User: The target is a toxin from Actinomycetota, possibly just one domain of it: MEILRSAFRHGVADEDIHHALRGALAVDEVGEDPLRYLVLGPDRAGNLLELVVLDRPQGPAVIHAMGMRPKYRSLLPKGW

The starting binder is an antibody Fv: VH: EVQLVESGGGLVQPGGSLRLSCAASGYTNNYYLMNWVRQAPGKGLEWMGWIRTRTGNTIYADSVKGRFTFSLDTSKSTAYLQMNSLRAEDTAVYYCARQDVVIRDTYWGQGTLVTVSS VL: DIQMTQSPSSLSASVGDRVTITCKASQNVYSNLAWYQQKPGKAPKALIYSASYLSSGVPYRFSGSGSGTDFTLTISSLQPEDFATYYCQQIYSDPWTFGQGTKVEIK

Backbone model:
């Protein structure tokens, strides 16, 4: 998994991006050409992040990471 | 926790058919590839192909193309491997392996043994 | 097809040793490489994804490195429970080929 420079614009640490990816609670397809995924998952402190992952031929890349906006709460599994 | 349980293995004669199941349990989404991998006794791992759960698209290794078919029943969270025209060289433990499309990490089932023998 | 060649095919080492296993791809696979551990009579278990990231629950003594064609799995201090066969797999280009495996035996 590559994490592009753009993913760090909102100050989310590398380790928190990886934590959220490993513990992903929701994944949704949000774009095509190339495929894009919205990923919701917790950072190391348990705070929810929203990530955007690009499905490139050479492998997936995180292009965006920030604190999860409330509008995505409906995508989470029950109990979150 | 996601769990994968293969079933349907057993003894079958050459030329016969068998259907394997791979049942997923726990919380899952439909954004993964279900891989089938086999291991002949005392041998290494052989990738057989995958089915993309969101679309049903499949890729088969040449060794099984035309004889084996992957399918899904998403209402049961189950993938199937239909094996036809079985040969002695198809004797192996058959694994399903769930690969997340985002991080590309893999979760393996415990395997089911298929023996093709007269 | 992309061929994956592991070295060595087998090794013996003592508890506490640093163990290094290599995997070479016949073509550039970028970081699309996984490492698996398989103990006798058991299913494979994921160790490393995307060349260098630990799968969930994997002890920190395991690490992966490399990109392109040359990849390394390292066990920093071998434990008795690390007796197993290790496989690399490229997941870049169909067919997603495995290496032939490396058997690690405890002296």
């Amino acid at each position: 998994m590559e994490i592009l420079r753009s993913a760090f614009r909102h100050g989310v640490a590398d380790e928190d991006i990886h934590h959220a990816l490993r513990g992903a609670l929701a994944v949704d397809e949000v774009g095509e050409d190339p495929l894009r995924y919205l990923v919701l998952g917790p950072d190391r402190a348990g705070n929810l992040l929203e990530l955007v992952v690009l499905d490139r031929p050479q492998g997936p890349a995180v292009i965006h990471a920030m604190g999860m906006r409330p509008k995505y709460r409906s995508l989470l599994p029950k109990g979150w | 926790e996601v769990q994968l349980v293969e079933s349907g293995g057993g003894l079958v004669q050459p030329g016969g058919s068998l259907r394997l199941s791979c049942a997923a349990s726990g919380y899952t989404n439909n954004y993964y590839l279900m891989n089938w991998v086999r291991q002949a006794p005392g041998k290494g791992l052989e990738w057989m192909g995958w089915i993309r759960t969101r679309t049903g698209n499949t890729i088969y290794a040449d060794s099984v193309k035309g004889r084996f078919t992957f399918s899904l029943d998403t209402s049961k969270s189950t993938a199937y491997l239909q094996m036809n025209s079985l040969r002695a060289e198809d004797t192996a433990v058959y694994y399903c392996a769930r690969q997340d499309v985002v991080i590309r990490d893999t979760y393996w089932g415990q395997g089911t043994l298929v023996t093709v023998s007269s | 097809d992309i061929q994956m060649t592991q070295s060595p095919s087998s090794l013996s080492a003592s508890v506490g040793d640093r163990v290094t296993i290599t995997c070479k791809a016949s073509q550039n696979v970028y970081s699309n490489l996984a490492w698996y551990q398989q103990k006798p009579g058991k299913a494979p278990k994921a160790l490393i994804y995307s060349a260098s990231y630990l799968s969930s629950g994997v002890p920190y003594r395991f690490s992966g490195s490399g990109s392109g064609t040359d990849f390394t799995l390292t066990i920093s201090s071998l434990q008795p429970e690390d007796f197993a066969t290790y496989y690399c797999q490229q997941i870049y280009s169909d067919p997603w080929t495995f290496g032939q495996g490396t058997k690690v035996e405890i002296k």

Where do they meet?

Advisor: All structures and binding outcomes here are computed, not measured. Numbering is sequential along each chain, and binder residues are marked VH or VL.

In CDR-H3, VH V101, V102 and I103 cover a hydrophobic patch made of target L21, Y37, V39 and V53, while VH R104 forms a salt bridge with target D55. VH Y31 lies across target V27, D28, E29 and Y37, and VH R54 pairs with target E29. VL Y30 and N32 meet the target loop at Q58, and VL S50 and Y53 reach target M1.

User: Is VH I103->V with VL Y30->N a gain, a loss or neutral for binding?

Advisor: A large predicted loss. VH I103 rests against target L21 and VL Y30 against target Q58, but the variant has no reliable pose. Both substitutions shrink a contacting side chain, so either could be responsible. The starting Fv remains the working design.

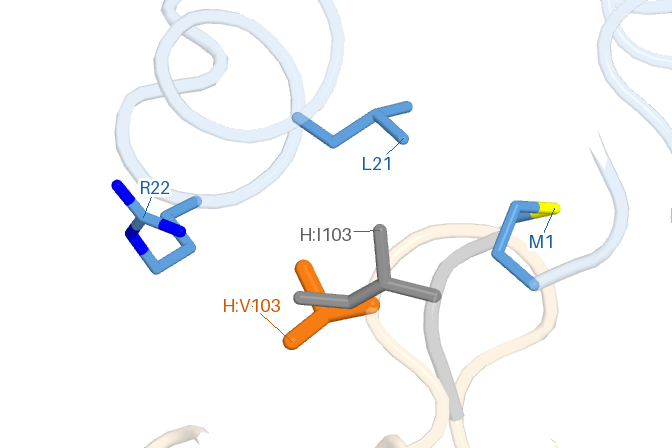
VH I103->V near target M1, L21 and R22, with the old side chain gray, the new one orange and target residues blue. Throughout, dashed lines are the polar contacts of just the one model drawn; only those that persist from model to model count as bonds in the text.

User: Does VH N29->L with VL Y53->K compromise binding relative to the working design?

Advisor: Yes, it is predicted to. VH L29 settles against target A24 and V27, where asparagine only grazes V27. However, VL K53 gives up the tyrosine's contact with target H18 and its hydrogen bond to the target M1 backbone. The pose shifts, adding polar contacts through VH while VL N32 and S50 lose their hydrogen bonds. The pair is dropped.

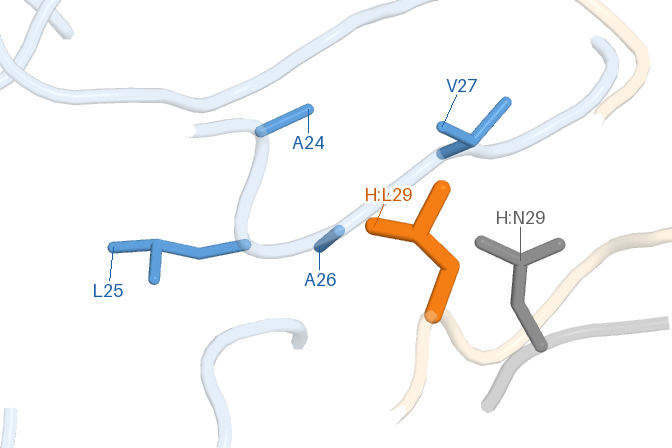
VH N29->L beside target A24, L25, A26 and V27.

User: Would VH R104->Y with VL L54->F help or hurt the interaction?

Advisor: Hurt, and badly, in the prediction. VH R104 pairs with target D55 and leans on target P60, whereas VL L54 only brushes target R22. The variant cannot be placed with confidence and is discarded. Tyrosine cannot form a salt bridge, which makes it the likelier cause, though it is not isolated.

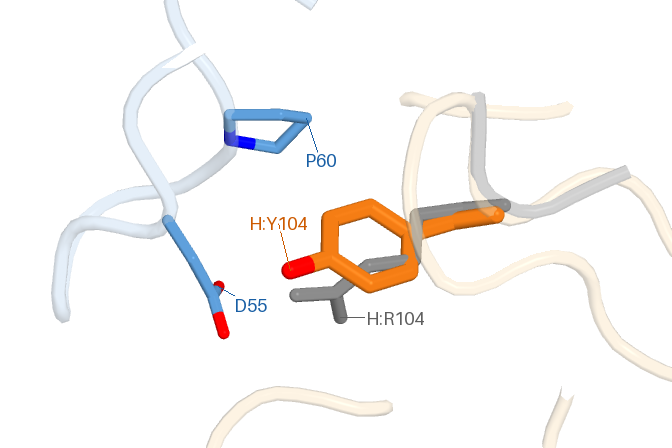
VH R104->Y beside target D55 and P60.

User: Might VL Y53->T be expected to bind more poorly?

Advisor: No, predicted binding is similar. The short threonine loses target M1 and H18, and several backbone hydrogen bonds disappear elsewhere. Meanwhile, VH V102 picks up target V27 and VL N32 switches to the target P57 backbone, perhaps compensating. The tyrosine seems dispensable, but with no gain the working design stays.

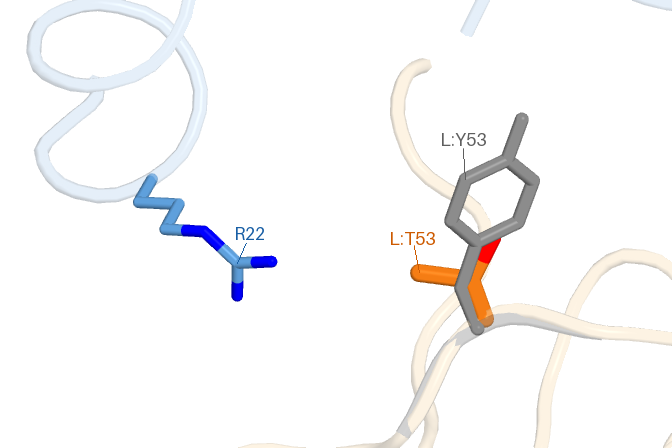
VL Y53->T near target R22, with the old binder laid onto the new pose.

User: I'm thinking about VH Y27->G with VL Y49->E. Worth it?

Advisor: Probably not, since binding is predicted to fall. VH Y27 and the framework residue VL Y49 lightly touch target L25 and R22, respectively. Glutamate could in principle pair with that arginine, but no dependable pose emerges. The tyrosines may support the binding loops, and both are kept.

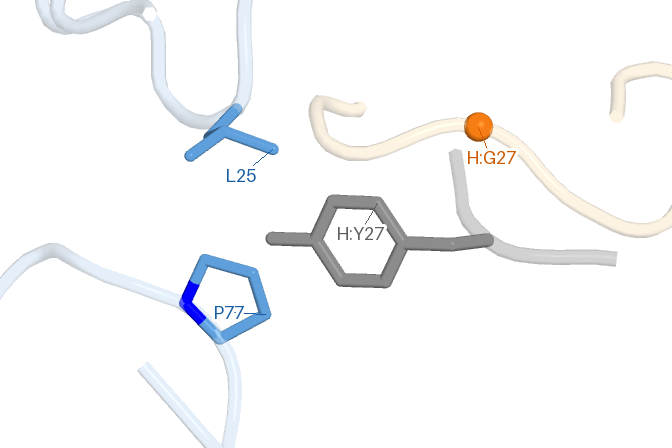
VH Y27->G near target L25 and P77, with the variant laid onto the earlier design's pose.

User: Does VL Y53->Q with VL L54->F lose affinity?

Advisor: No, predicted affinity is about the same. Neither new side chain stays in touch with the target. The pose moves, trading backbone hydrogen bonds for contacts that include a salt bridge from VH R54 to target D28. Neither substitution is adopted, but tolerance of VL F54 here points further toward VH R104->Y as the earlier problem.

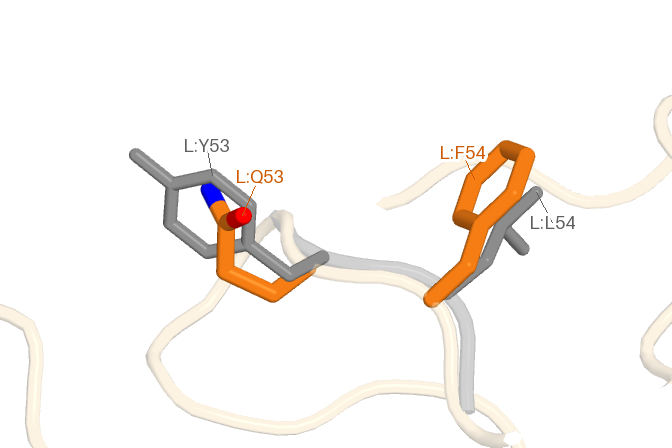
VL Y53->Q and VL L54->F, with the old binder laid onto the new pose and no target residue close enough to draw.

User: How would you label VH T28->I with VL Y53->L: gain, loss or neutral?

Advisor: A predicted gain. VL L53 gives up the hydrogen bond to target M1 but still lies against target H18, unlike lysine, threonine or glutamine. Leucine's nonpolar surface may suit the histidine ring. VH position 28, in CDR-H1, has no lasting target contact before or after, yet its share of the gain cannot be separated. Both substitutions enter the working design.

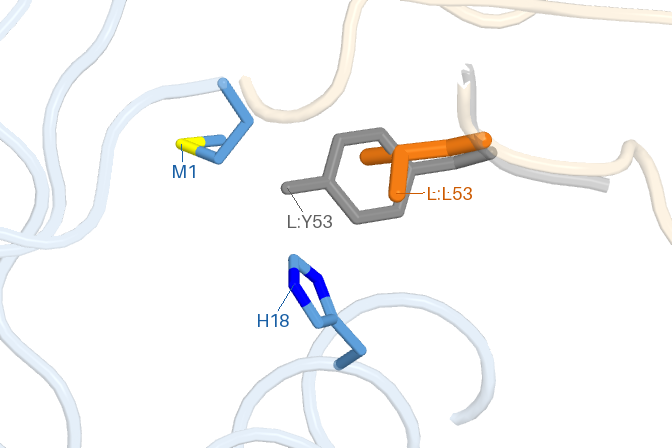
VL Y53->L beside target M1 and H18.

User: Does VH Q99->M compromise binding?

Advisor: No, it is a predicted improvement, and it is carried forward. Neither side chain makes steady contact with the target, and VH R104 even loses its contact with target P60, so the contacts do not explain the gain. Methionine might help shape CDR-H3 from within.

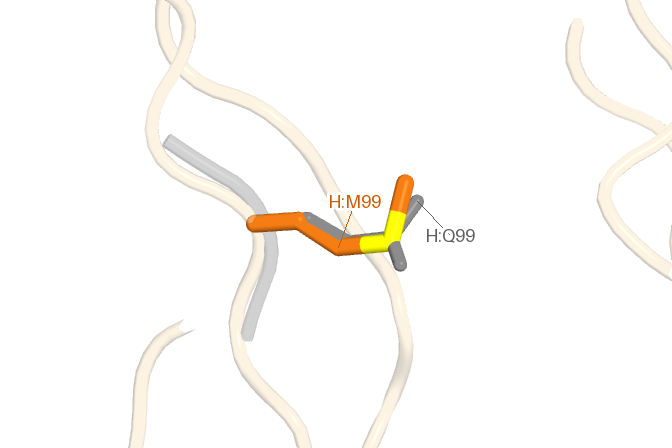
VH Q99->M, with no target residue close enough to draw.

User: Would VL Y30->F with VL Y49->L help or hurt?

Advisor: Hurt, by a wide predicted margin. VL F30 still meets target Q58, but VL L49 loses the light touch on target R22. Its neighbors let go too: VL S50 loses its hydrogen bond to target M1, and VL L53 leaves target H18. New contacts with target P57 and P60 evidently do not compensate. The framework tyrosine may brace CDR-L2, though the pair leaves that uncertain. Neither is kept.

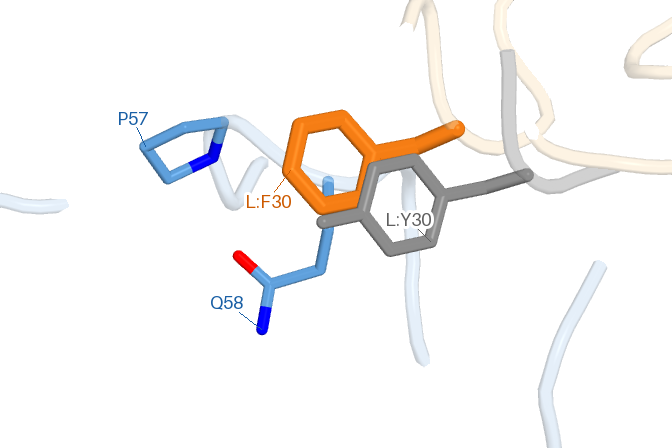
VL Y30->F beside target P57 and Q58.

User: Might VL N32->D with VL S50->E bind more poorly?

Advisor: Yes, much poorer binding is expected. VL N32 and S50 hydrogen bond to the target backbone at Q58 and M1, respectively, and the variant yields no trustworthy pose. Carboxylates normally cannot donate hydrogen bonds and are costly to bury, which may explain the loss. The neutral residues stay.

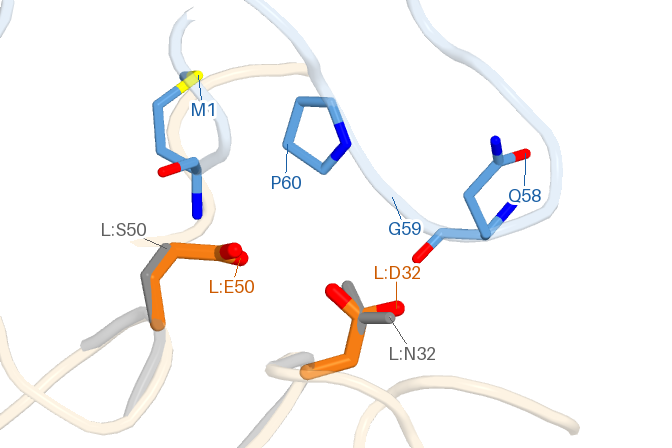
VL N32->D and VL S50->E near target M1, Q58, G59 and P60, with the variant laid onto the earlier design's pose.

User: What about VH N57->D with VH R104->K? Worth it?

Advisor: Probably, yes, as a gain is predicted. VH K104 preserves the salt bridge with target D55 and restores contact with target P60. Lysine supplies the positive charge that tyrosine lacks, and its slimmer tip may fit well here. VH position 57, in CDR-H2, has no steady target contact either way, but may still contribute. Both join the working design.

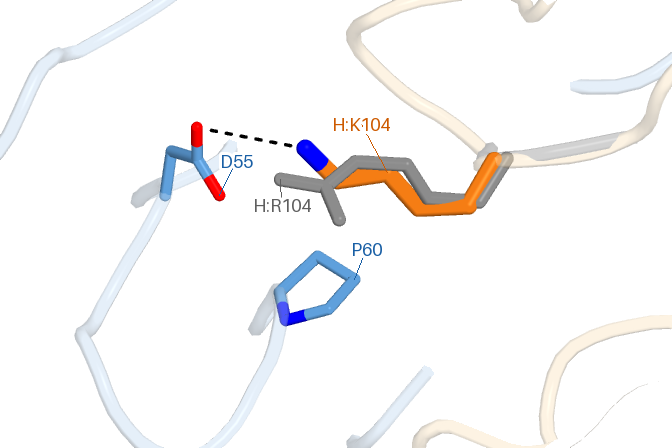
VH R104->K beside target D55 and P60.

User: Does VH M34->S with VL Y30->F lose affinity?

Advisor: Yes, predicted affinity drops. VL F30 touches target P57 as well as Q58, and VH position 34 stays clear of the target. However, VH Y31 slips off target D28 and trades its bond to the target E29 backbone for one to the side chain, while VH K104 leaves target P60. Serine may undermine CDR-H1, although VL F30 also appears in an earlier loss. The pair is set aside.

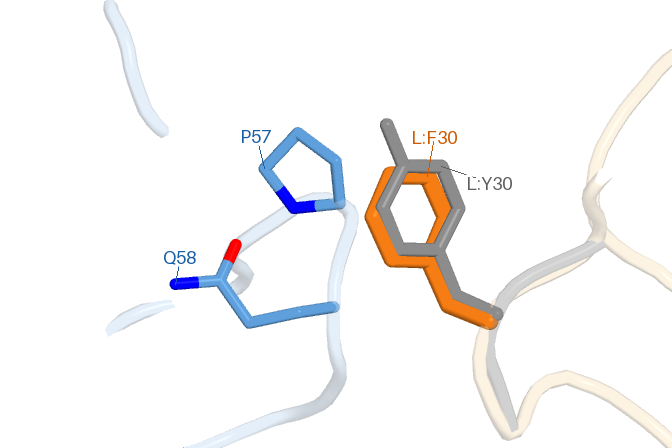
VL Y30->F beside target P57 and Q58, with the old binder laid onto the new pose.

User: Is VH T106->F a gain, a loss or neutral?

Advisor: A predicted loss. Neither residue holds a target contact, and VH I103 actually gains one with target M1, so the contacts leave this unexplained. A bulky ring might disturb the base of CDR-H3. Threonine stays.

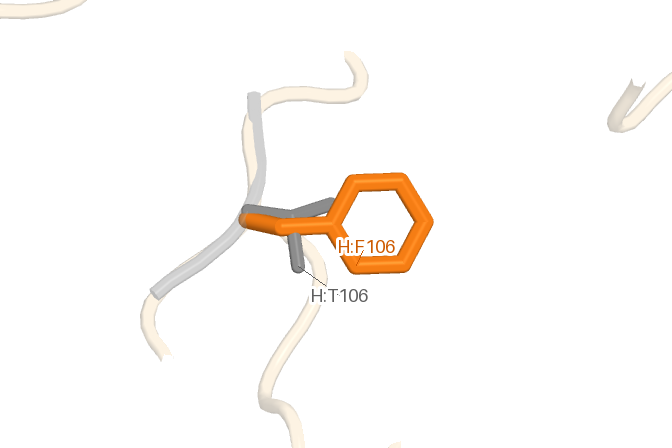
VH T106->F, with no target residue close enough to draw.

User: Does VH V102->I compromise binding?

Advisor: Yes, severely, according to the prediction. Isoleucine touches the same target residues as valine: V27, Y37, V39 and V53. Since only a methylene group is added, the likely reading is a snug pocket with no room to spare. The working design keeps valine.

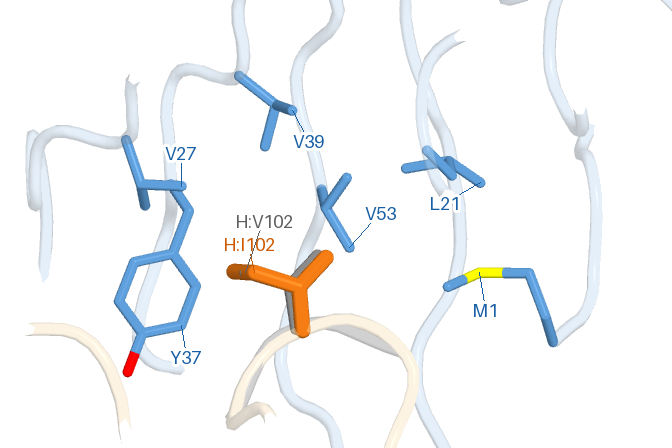
VH V102->I among target M1, L21, V27, Y37, V39 and V53.

User: Would VL Y30->V with VL Y92->G help or hurt?

Advisor: Hurt, with a large predicted drop. VL V30 leaves target Q58 and just grazes target P57, while VL G92, in CDR-L3, loses the tyrosine's light contact with both. The pose shifts, VL N32 and S50 lose their hydrogen bonds, and VH K104 leaves target P60. The rings may together cradle this target loop, and both are retained.

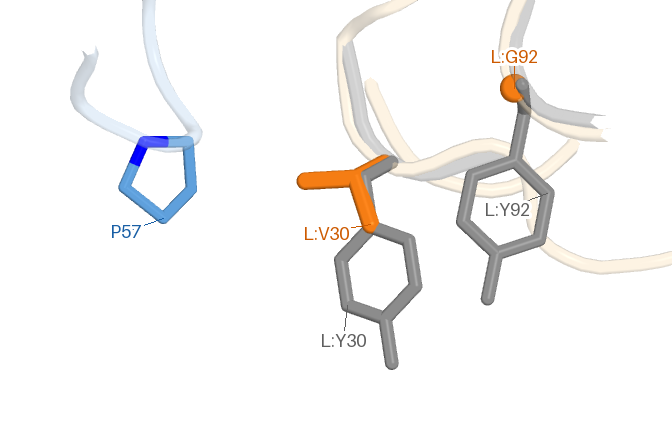
VL Y30->V and VL Y92->G near target P57, with the old binder laid onto the new pose.

User: Which design is best overall?

Advisor: The one with VH T28->I, N57->D, Q99->M and R104->K, plus VL Y53->L. It is predicted to bind far better than the start, with a confidently modelled interface: VH: EVQLVESGGGLVQPGGSLRLSCAASGYINNYYLMNWVRQAPGKGLEWMGWIRTRTGDTIYADSVKGRFTFSLDTSKSTAYLQMNSLRAEDTAVYYCARMDVVIKDTYWGQGTLVTVSS VL: DIQMTQSPSSLSASVGDRVTITCKASQNVYSNLAWYQQKPGKAPKALIYSASLLSSGVPYRFSGSGSGTDFTLTISSLQPEDFATYYCQQIYSDPWTFGQGTKVEIK

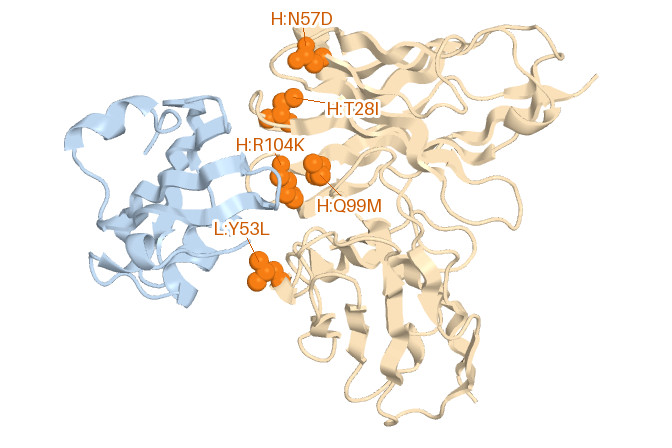
The final complex, with the target pale blue, the binder pale orange and side chains that differ from the start as orange spheres.

User: What does this target want from a binder?

Advisor: The predictions favor a close hydrophobic fit from CDR-H3: VH V101 on target Y37, valine at VH 102 in the neighboring pocket, and VH I103 on target L21. They favor a positive side chain at VH 104 for target D55, with lysine in the best design. VH Y31 and R54 hold the target strand around E29, though neither is varied here.

On the VL side, they favor tyrosine at 30 against target Q58, neutral hydrogen bonders at 32 and 50 for the target backbone, and leucine at 53 against target H18. Away from the contacts, methionine is favored at VH 99.

They disfavor extra bulk at VH 102 and phenylalanine at VH 106. On the weaker evidence of paired substitutions, they also argue against losing the charge at VH 104, placing acids at VL 32 and 50, or shrinking VH Y27, M34 and I103 or VL Y30, Y49 and Y92.